# Reshaping a minibinder against a hemerythrin-like protein

Our target was a hemerythrin-like domain-containing protein from Oceanospirillales, possibly just one domain of it: MANQLNPSVIPQVALDFMNEDHGEAVELVNQLLIAIESDSSTKVSELLKAFFEHNQEHFAREEEQMIRVNFPPYSCHKGEHERVLEEMKTVISEWEASEDRSALQSYLTDTVANWLVNHISTMDTVTAMFVRQHS

We started from this 75-residue minibinder: MDIFKLIIEIAQKLVNGEFEGNLAYVKKESEKMLKEVEENLDSYVKSLKYGMSYETLKMIVKVAVEILKEILEQQ

In silico complex, binder last:
Amino acid sequence: MANQLNPSVIPQVALDFMNEDHGEAVELVNQLLIAIESDSSTKVSELLKAFFEHNQEHFAREEEQMIRVNFPPYSCHKGEHERVLEEMKTVISEWEASEDRSALQSYLTDTVANWLVNHISTMDTVTAMFVRQHS
Amino acid sequence: MDIFKLIIEIAQKLVNGEFEGNLAYVKKESEKMLKEVEENLDSYVKSLKYGMSYETLKMIVKVAVEILKEILEQQ
């Protein structure tokens, strides 16, 4: 069985839509880890596009809330979103050029997994609470 | 338990109504803890082991402190 992210290591935050979006992100990572072991590079590419688009939309929803409530560290949080999306674009381009399954798997199990846990536990936790308190 | 997680846990329990016992005591002890954190902020932030810059983490802890202060005033 491929290395799967355990959804239970992702903390719940104070806003329901964020918890739903985080759950969908984990599901997409796990679908990708399964697809990497299949014969279909087309399926991997489709899931990578879906994963990028999901995160782009999720970040936009968070940023809209941060703007609405004048969240003090908005620029810091948005900057981290921008960094992650640019990194993901680079990884997708490298996948399309090489179809290197080992490199993509390491990106998902190490880079993405660690970032999700750290980002949700810190930035997303305070963002969700602040938005809830100022809504 | 690190100070960031403690602040978040107290805030969550207060908002959810999950504290048993004397709420006035919980409020008083929380206010005392927040004053200690604010007066020694750099030391508390330096003790945290998260994968981010000191300046970012300091900003996050300051927001957590402010959130809990607001919740306590509503009690």

The site centred on a helical stretch of the target from S121 to H134, flanked by target residues P11 to A14 and F71 to H77. The binder met it with helix 1, helix 4 and a loop carrying Y50 and M52. Every structure here was modelled, so take each effect on binding as a prediction rather than a measurement.

## I60M and E70T

Our first candidate, I60M with E70T in helix 4, was predicted to bind far worse than the start, our initial working design. Methionine reached target P73 but left T122, while threonine gave up the glutamate's hydrogen bond to target H134. Either change could have been responsible.

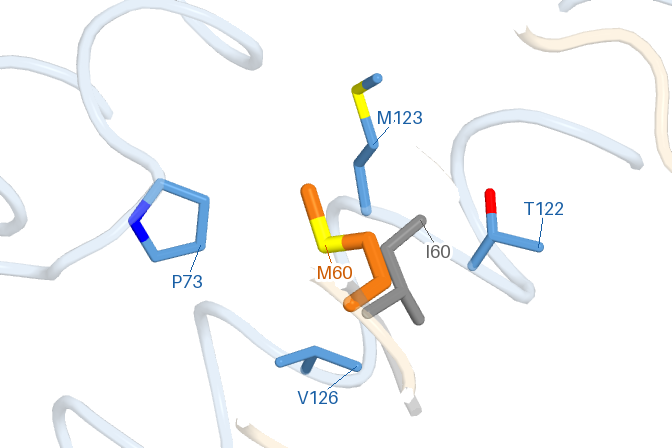
I60M beside target P73, T122, M123 and V126, with the old side chain gray, the new one orange and target residues blue. These views use one predicted model apiece and draw its polar contacts as dashes; the text goes by what most predictions agree on, which may be fewer bonds.

## F4Y and I67M

With F4Y in helix 1 and I67M in helix 4, computed binding went down sharply. Tyrosine hydrogen-bonded to the target backbone at S121 and T122 but lost contact with V126. Methionine kept the isoleucine's partners. The new bonds may not have repaid the lost nonpolar packing or methionine's extra flexibility.

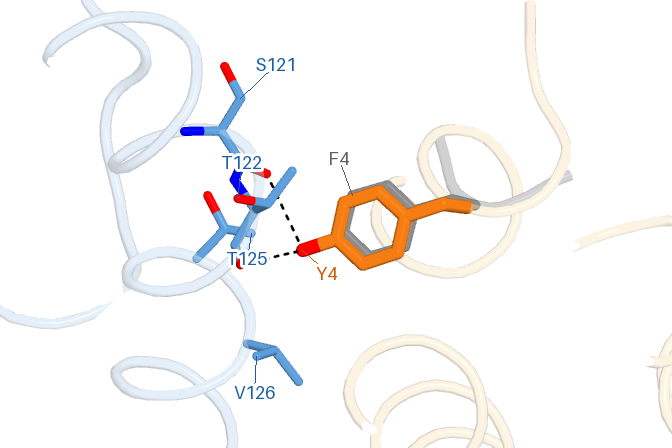
F4Y beside target S121, T122, T125 and V126.

## I8Y and A64Y

Two tyrosines, I8Y in helix 1 and A64Y in helix 4, were predicted to be very harmful. Position 8 moved from target T125 and M129 to target P11 and Q12. Binder Y64 pressed against target T125 and V126, while binder F4 and I60 lost V126, which suggested crowding.

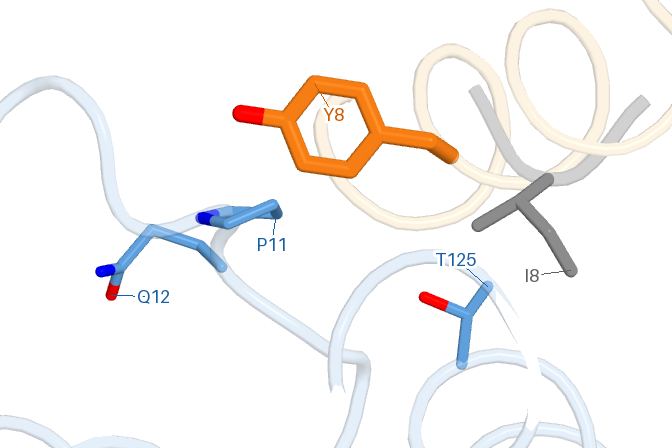
I8Y near target P11, Q12 and T125, with the old binder laid onto the new pose.

## V63I and I67W

Enlarging two helix 4 residues, through V63I and I67W, sent computed binding far down. Position 63 added target P72, V126 and F130 to its P73 contact, but tryptophan lost target V126 and F130, keeping only M129. Binder E70 and I71 also lost their partners, so perhaps the large ring disturbed the helix's end.

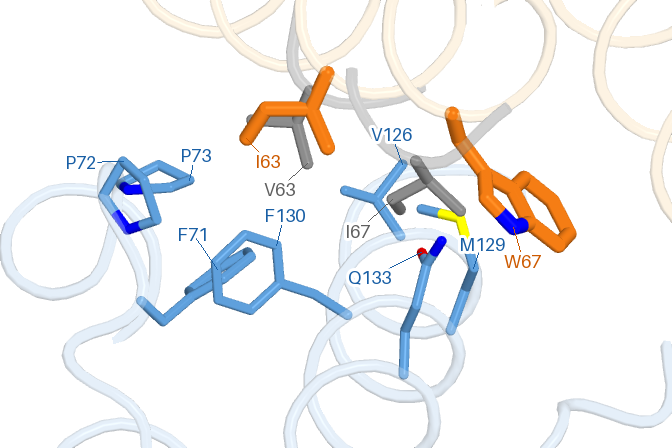
V63I and I67W with target F71, P72, P73, V126, M129, F130 and Q133.

## A11V and M59L

A11V in helix 1 and M59L in helix 4 were together predicted to be harmless, though no improvement. Valine settled against target M129, which alanine had only grazed, while position 59 let go of target P73. The effects may have cancelled, or both been small. The working design stayed unchanged.

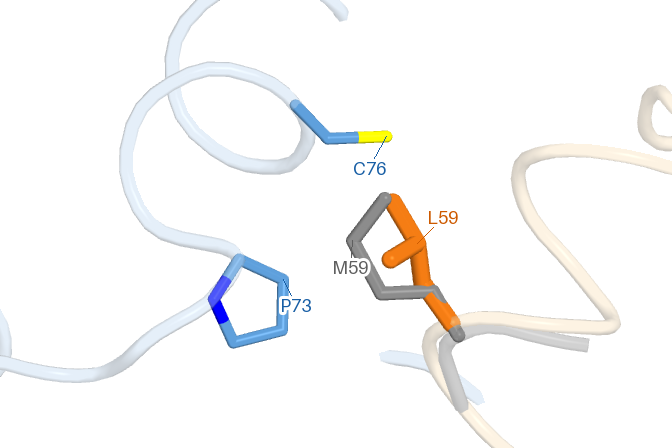
M59L near target P73 and C76.

## I67V

I67V alone left computed binding about the same and was not kept. One carbon smaller, valine lost target V126 but held M129 and F130, and binder A11 and V63 picked up contacts with those two, respectively. A smaller branched, nonpolar side chain apparently sufficed.

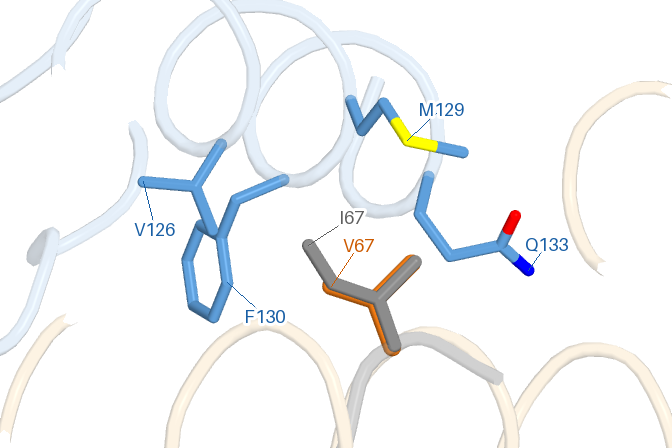
I67V among target V126, M129, F130 and Q133.

## F4P and E70S

The candidate carrying F4P and E70S was predicted to bind much worse. Proline only skimmed target T122 and V126, where phenylalanine had packed, and serine lost the hydrogen bond to target H134. Both side chains were probably too short, and proline may also have altered the start of helix 1.

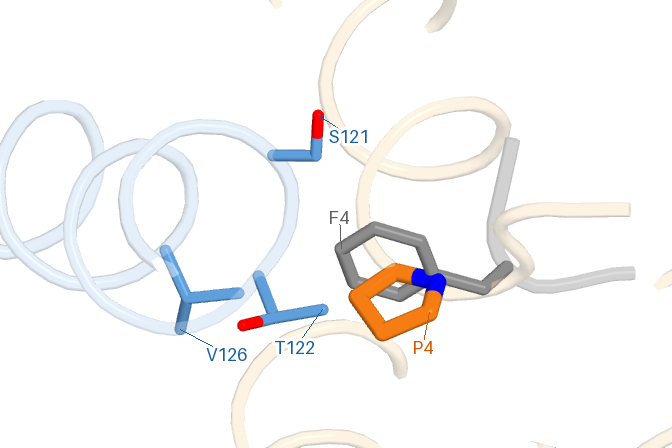
F4P beside target S121, T122 and V126.

## I71Y

Computed binding went down with I71Y, near the end of helix 4. Tyrosine lay against target Q133 as isoleucine had, but binder E70 switched its hydrogen bond from target H134 to Q133, and binder I60 lost target T122. The ring seemed to unsettle other contacts without gaining a partner.

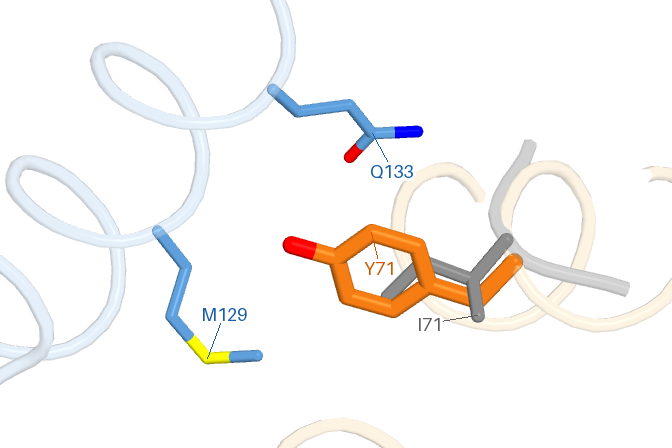
I71Y next to target M129 and Q133.

## V63K

On its own, V63K was predicted to be very harmful. Valine had rested on target P73; with lysine, the binder could not be placed reliably, so there were no new contacts to interpret. A plausible reason was the cost of burying a charge in a nonpolar patch.

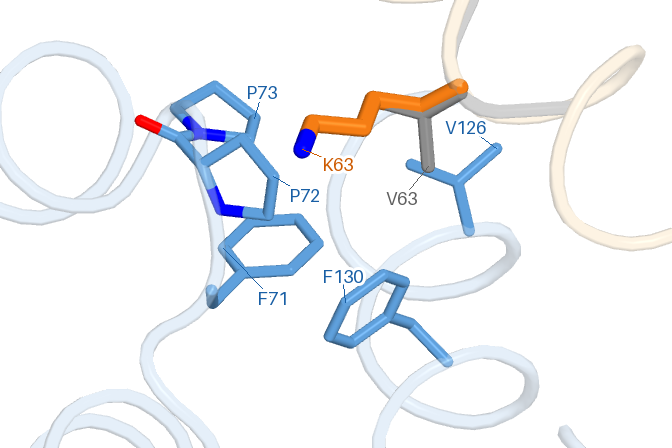
V63K laid onto the earlier design's pose, with target F71, P72, P73, V126 and F130.

## M59Y and E70Y

Pairing M59Y with E70Y brought computed binding down steeply. Binder Y59 kept target P73 and reached C76, which binder T56 lost. Binder Y70 traded the hydrogen bond to target H134 for packing against Q133, which binder I71 lost. Each ring appeared to take over a neighbour's contact.

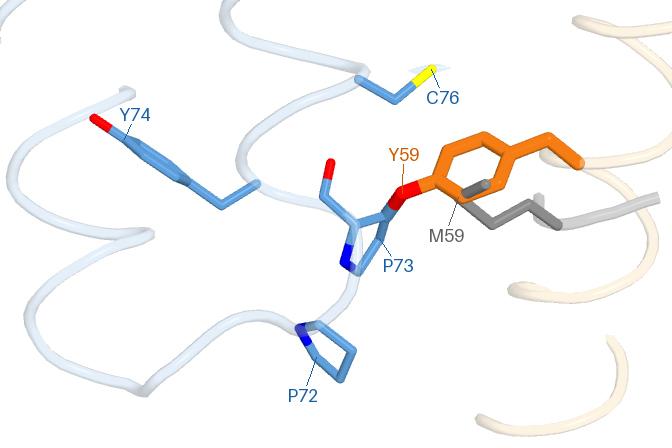
M59Y beside target P72, P73, Y74 and C76.

## Q12R and I60N

With Q12R in helix 1 and I60N in helix 4, the binder was predicted to bind far worse. Arginine scarcely reached the glutamine's partner, target M129, asparagine lost target V126, and the pose shifted. A polar amide may have suited the surface around target M123 poorly, but neither substitution was tested alone.

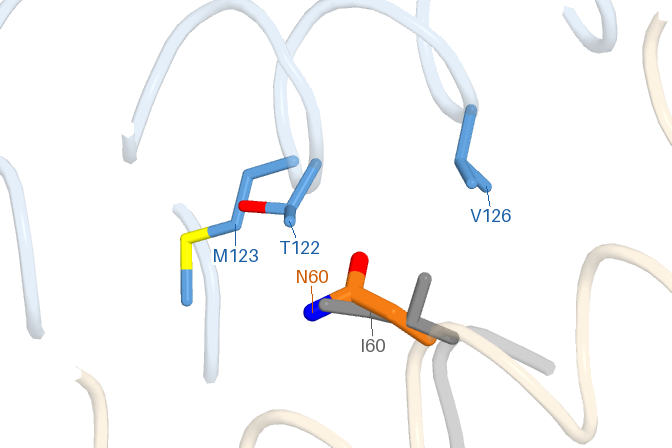
I60N with target T122, M123 and V126.

## E70L and Q74M

E70L and Q74M, at the end of helix 4, were predicted to be strongly harmful. The old side chains had hydrogen-bonded to target H134 and Q133, respectively, and their replacements merely brushed those residues. This polar edge apparently offered little to hydrophobic groups.

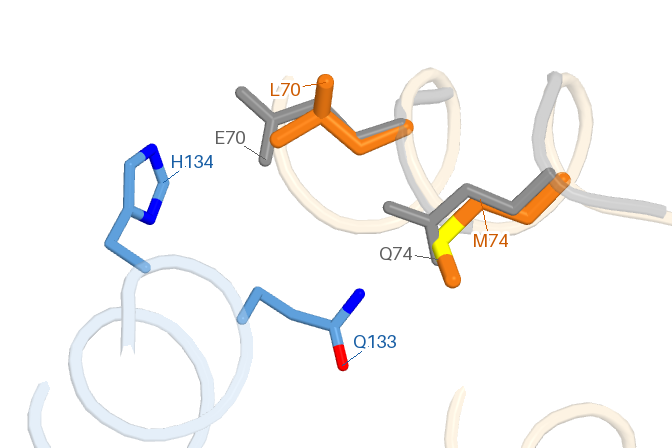
E70L and Q74M near target Q133 and H134.

## F4M and I71Y

Combining F4M with I71Y gave a candidate predicted to bind worse. Methionine kept target T122 but lost V126. Tyrosine stayed on target Q133, and binder E70 again lost its bond to target H134. Since I71Y alone had also lowered computed binding, we could not assign a clear cost to F4M.

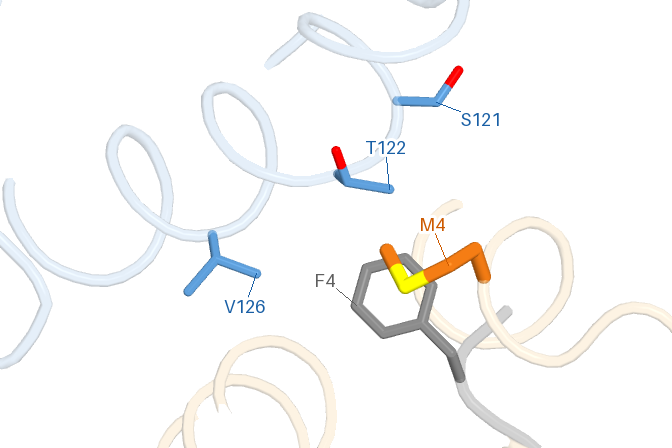
F4M beside target S121, T122 and V126.

## I60A

With I60A, computed binding went up, and this candidate became the working design. Alanine kept target T122 but gave up M123 and V126. Meanwhile, binder M52 moved from target T122 to N118 and H119, and binder L57 gained target T122. Removing the branched isoleucine may have let the surrounding residues settle more comfortably.

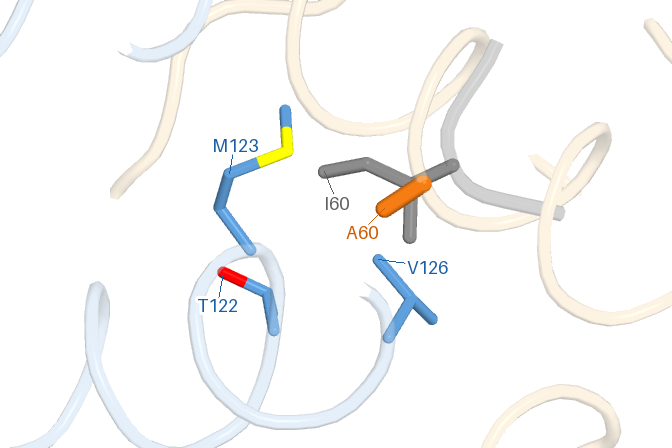
I60A with target T122, M123 and V126.

## M59A and A60F

Made on that new working design, M59A and A60F were predicted to be helpful, and both were carried forward. Position 59 nearly let go of target P73. Position 60 left target T122 and spread across F71, P73, H77, M123 and V126, while binder I7 gained target T125 and M129.

The flat ring probably suited this largely nonpolar patch better than isoleucine or alanine had. The smaller neighbour may have made room for it, so the credit belonged to the pair.

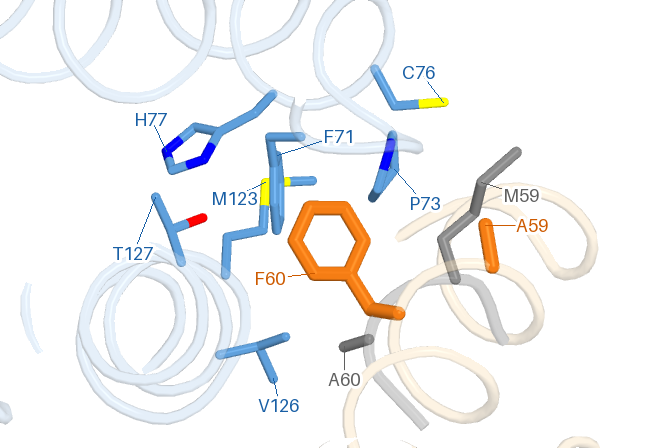
A60F and M59A among target F71, P73, C76, H77, M123, V126 and T127.

## Q12K and A64L

Adding Q12K and A64L to the working design drove computed binding far down. Binder Q12 had hydrogen-bonded to the backbone of target Q12 and touched target V13 and M129; lysine only grazed M129. Leucine reached target P73 and V126, but the pose shifted and binder I7 lost its contacts. Extra bulk at position 64 may have pushed helix 1 aside.

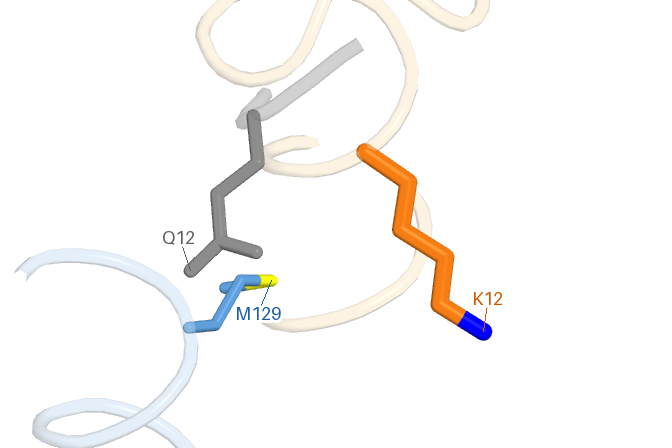
Binder Q12K near target M129, with the old binder laid onto the new pose.

## F4L and I7T

The helix 1 pair F4L and I7T was predicted to be very harmful. Leucine retained target T122 and V126, whereas threonine lost target T125 and M129, and binder Q12 lost its hydrogen bond to the target backbone. A smaller, more polar residue at position 7 may have loosened the helix's hold, though losing the ring could also have mattered.

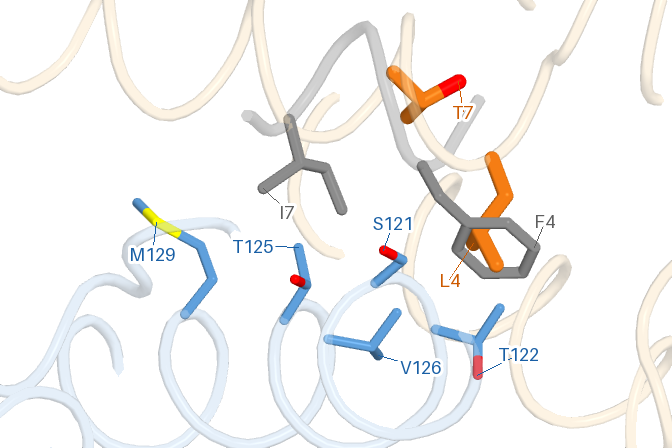
F4L and I7T with target S121, T122, T125, V126 and M129.

## M59A and I60F in the whole complex

The overall best design carried M59A and I60F and was predicted to bind far better than the start, with a confidently modelled interface.

Its sequence was: MDIFKLIIEIAQKLVNGEFEGNLAYVKKESEKMLKEVEENLDSYVKSLKYGMSYETLKAFVKVAVEILKEILEQQ

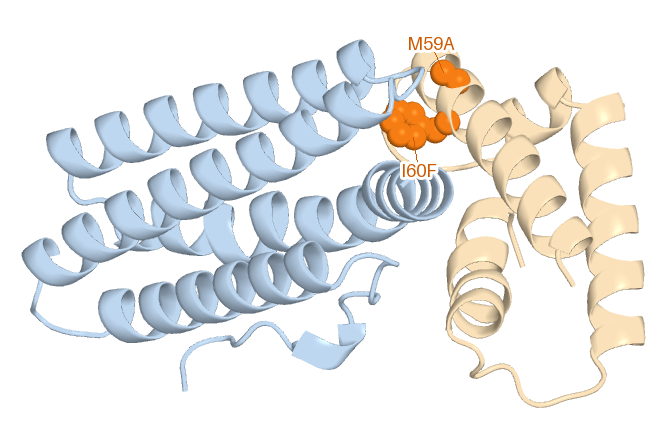
The whole final complex, with the target pale blue, the binder pale orange and the side chains changed by M59A and I60F as orange spheres.

So what did this target want? The predictions favored a closely fitted hydrophobic centre. Binder F60, with alanine at 59, bridged the target's P73 loop and the helix bearing M123 and V126. Modest branched side chains at binder 63 and 67 covered target P73, M129 and F130, with isoleucine or valine serving at 67. Binder F4, I7 and I8 extended the packing across target T122, T125 and V126, while binder Y50 and M52 also met target T122.

At the rim, the favored design kept polar groups, with binder Q12 bonding to the backbone of target Q12 and binder N16 to target R132. Every candidate replacing binder E70 was predicted to bind far worse, but each carried a second substitution, and E70's bond to target H134 was absent from the final interface.

The predictions argued against lysine at binder 63 and tyrosine at 71. Less certainly, because the evidence came from pairs, they disfavored bulk at 64, large rings at 8 and 67, proline at 4, positive charge at 12, and polar replacements at 7 and 60.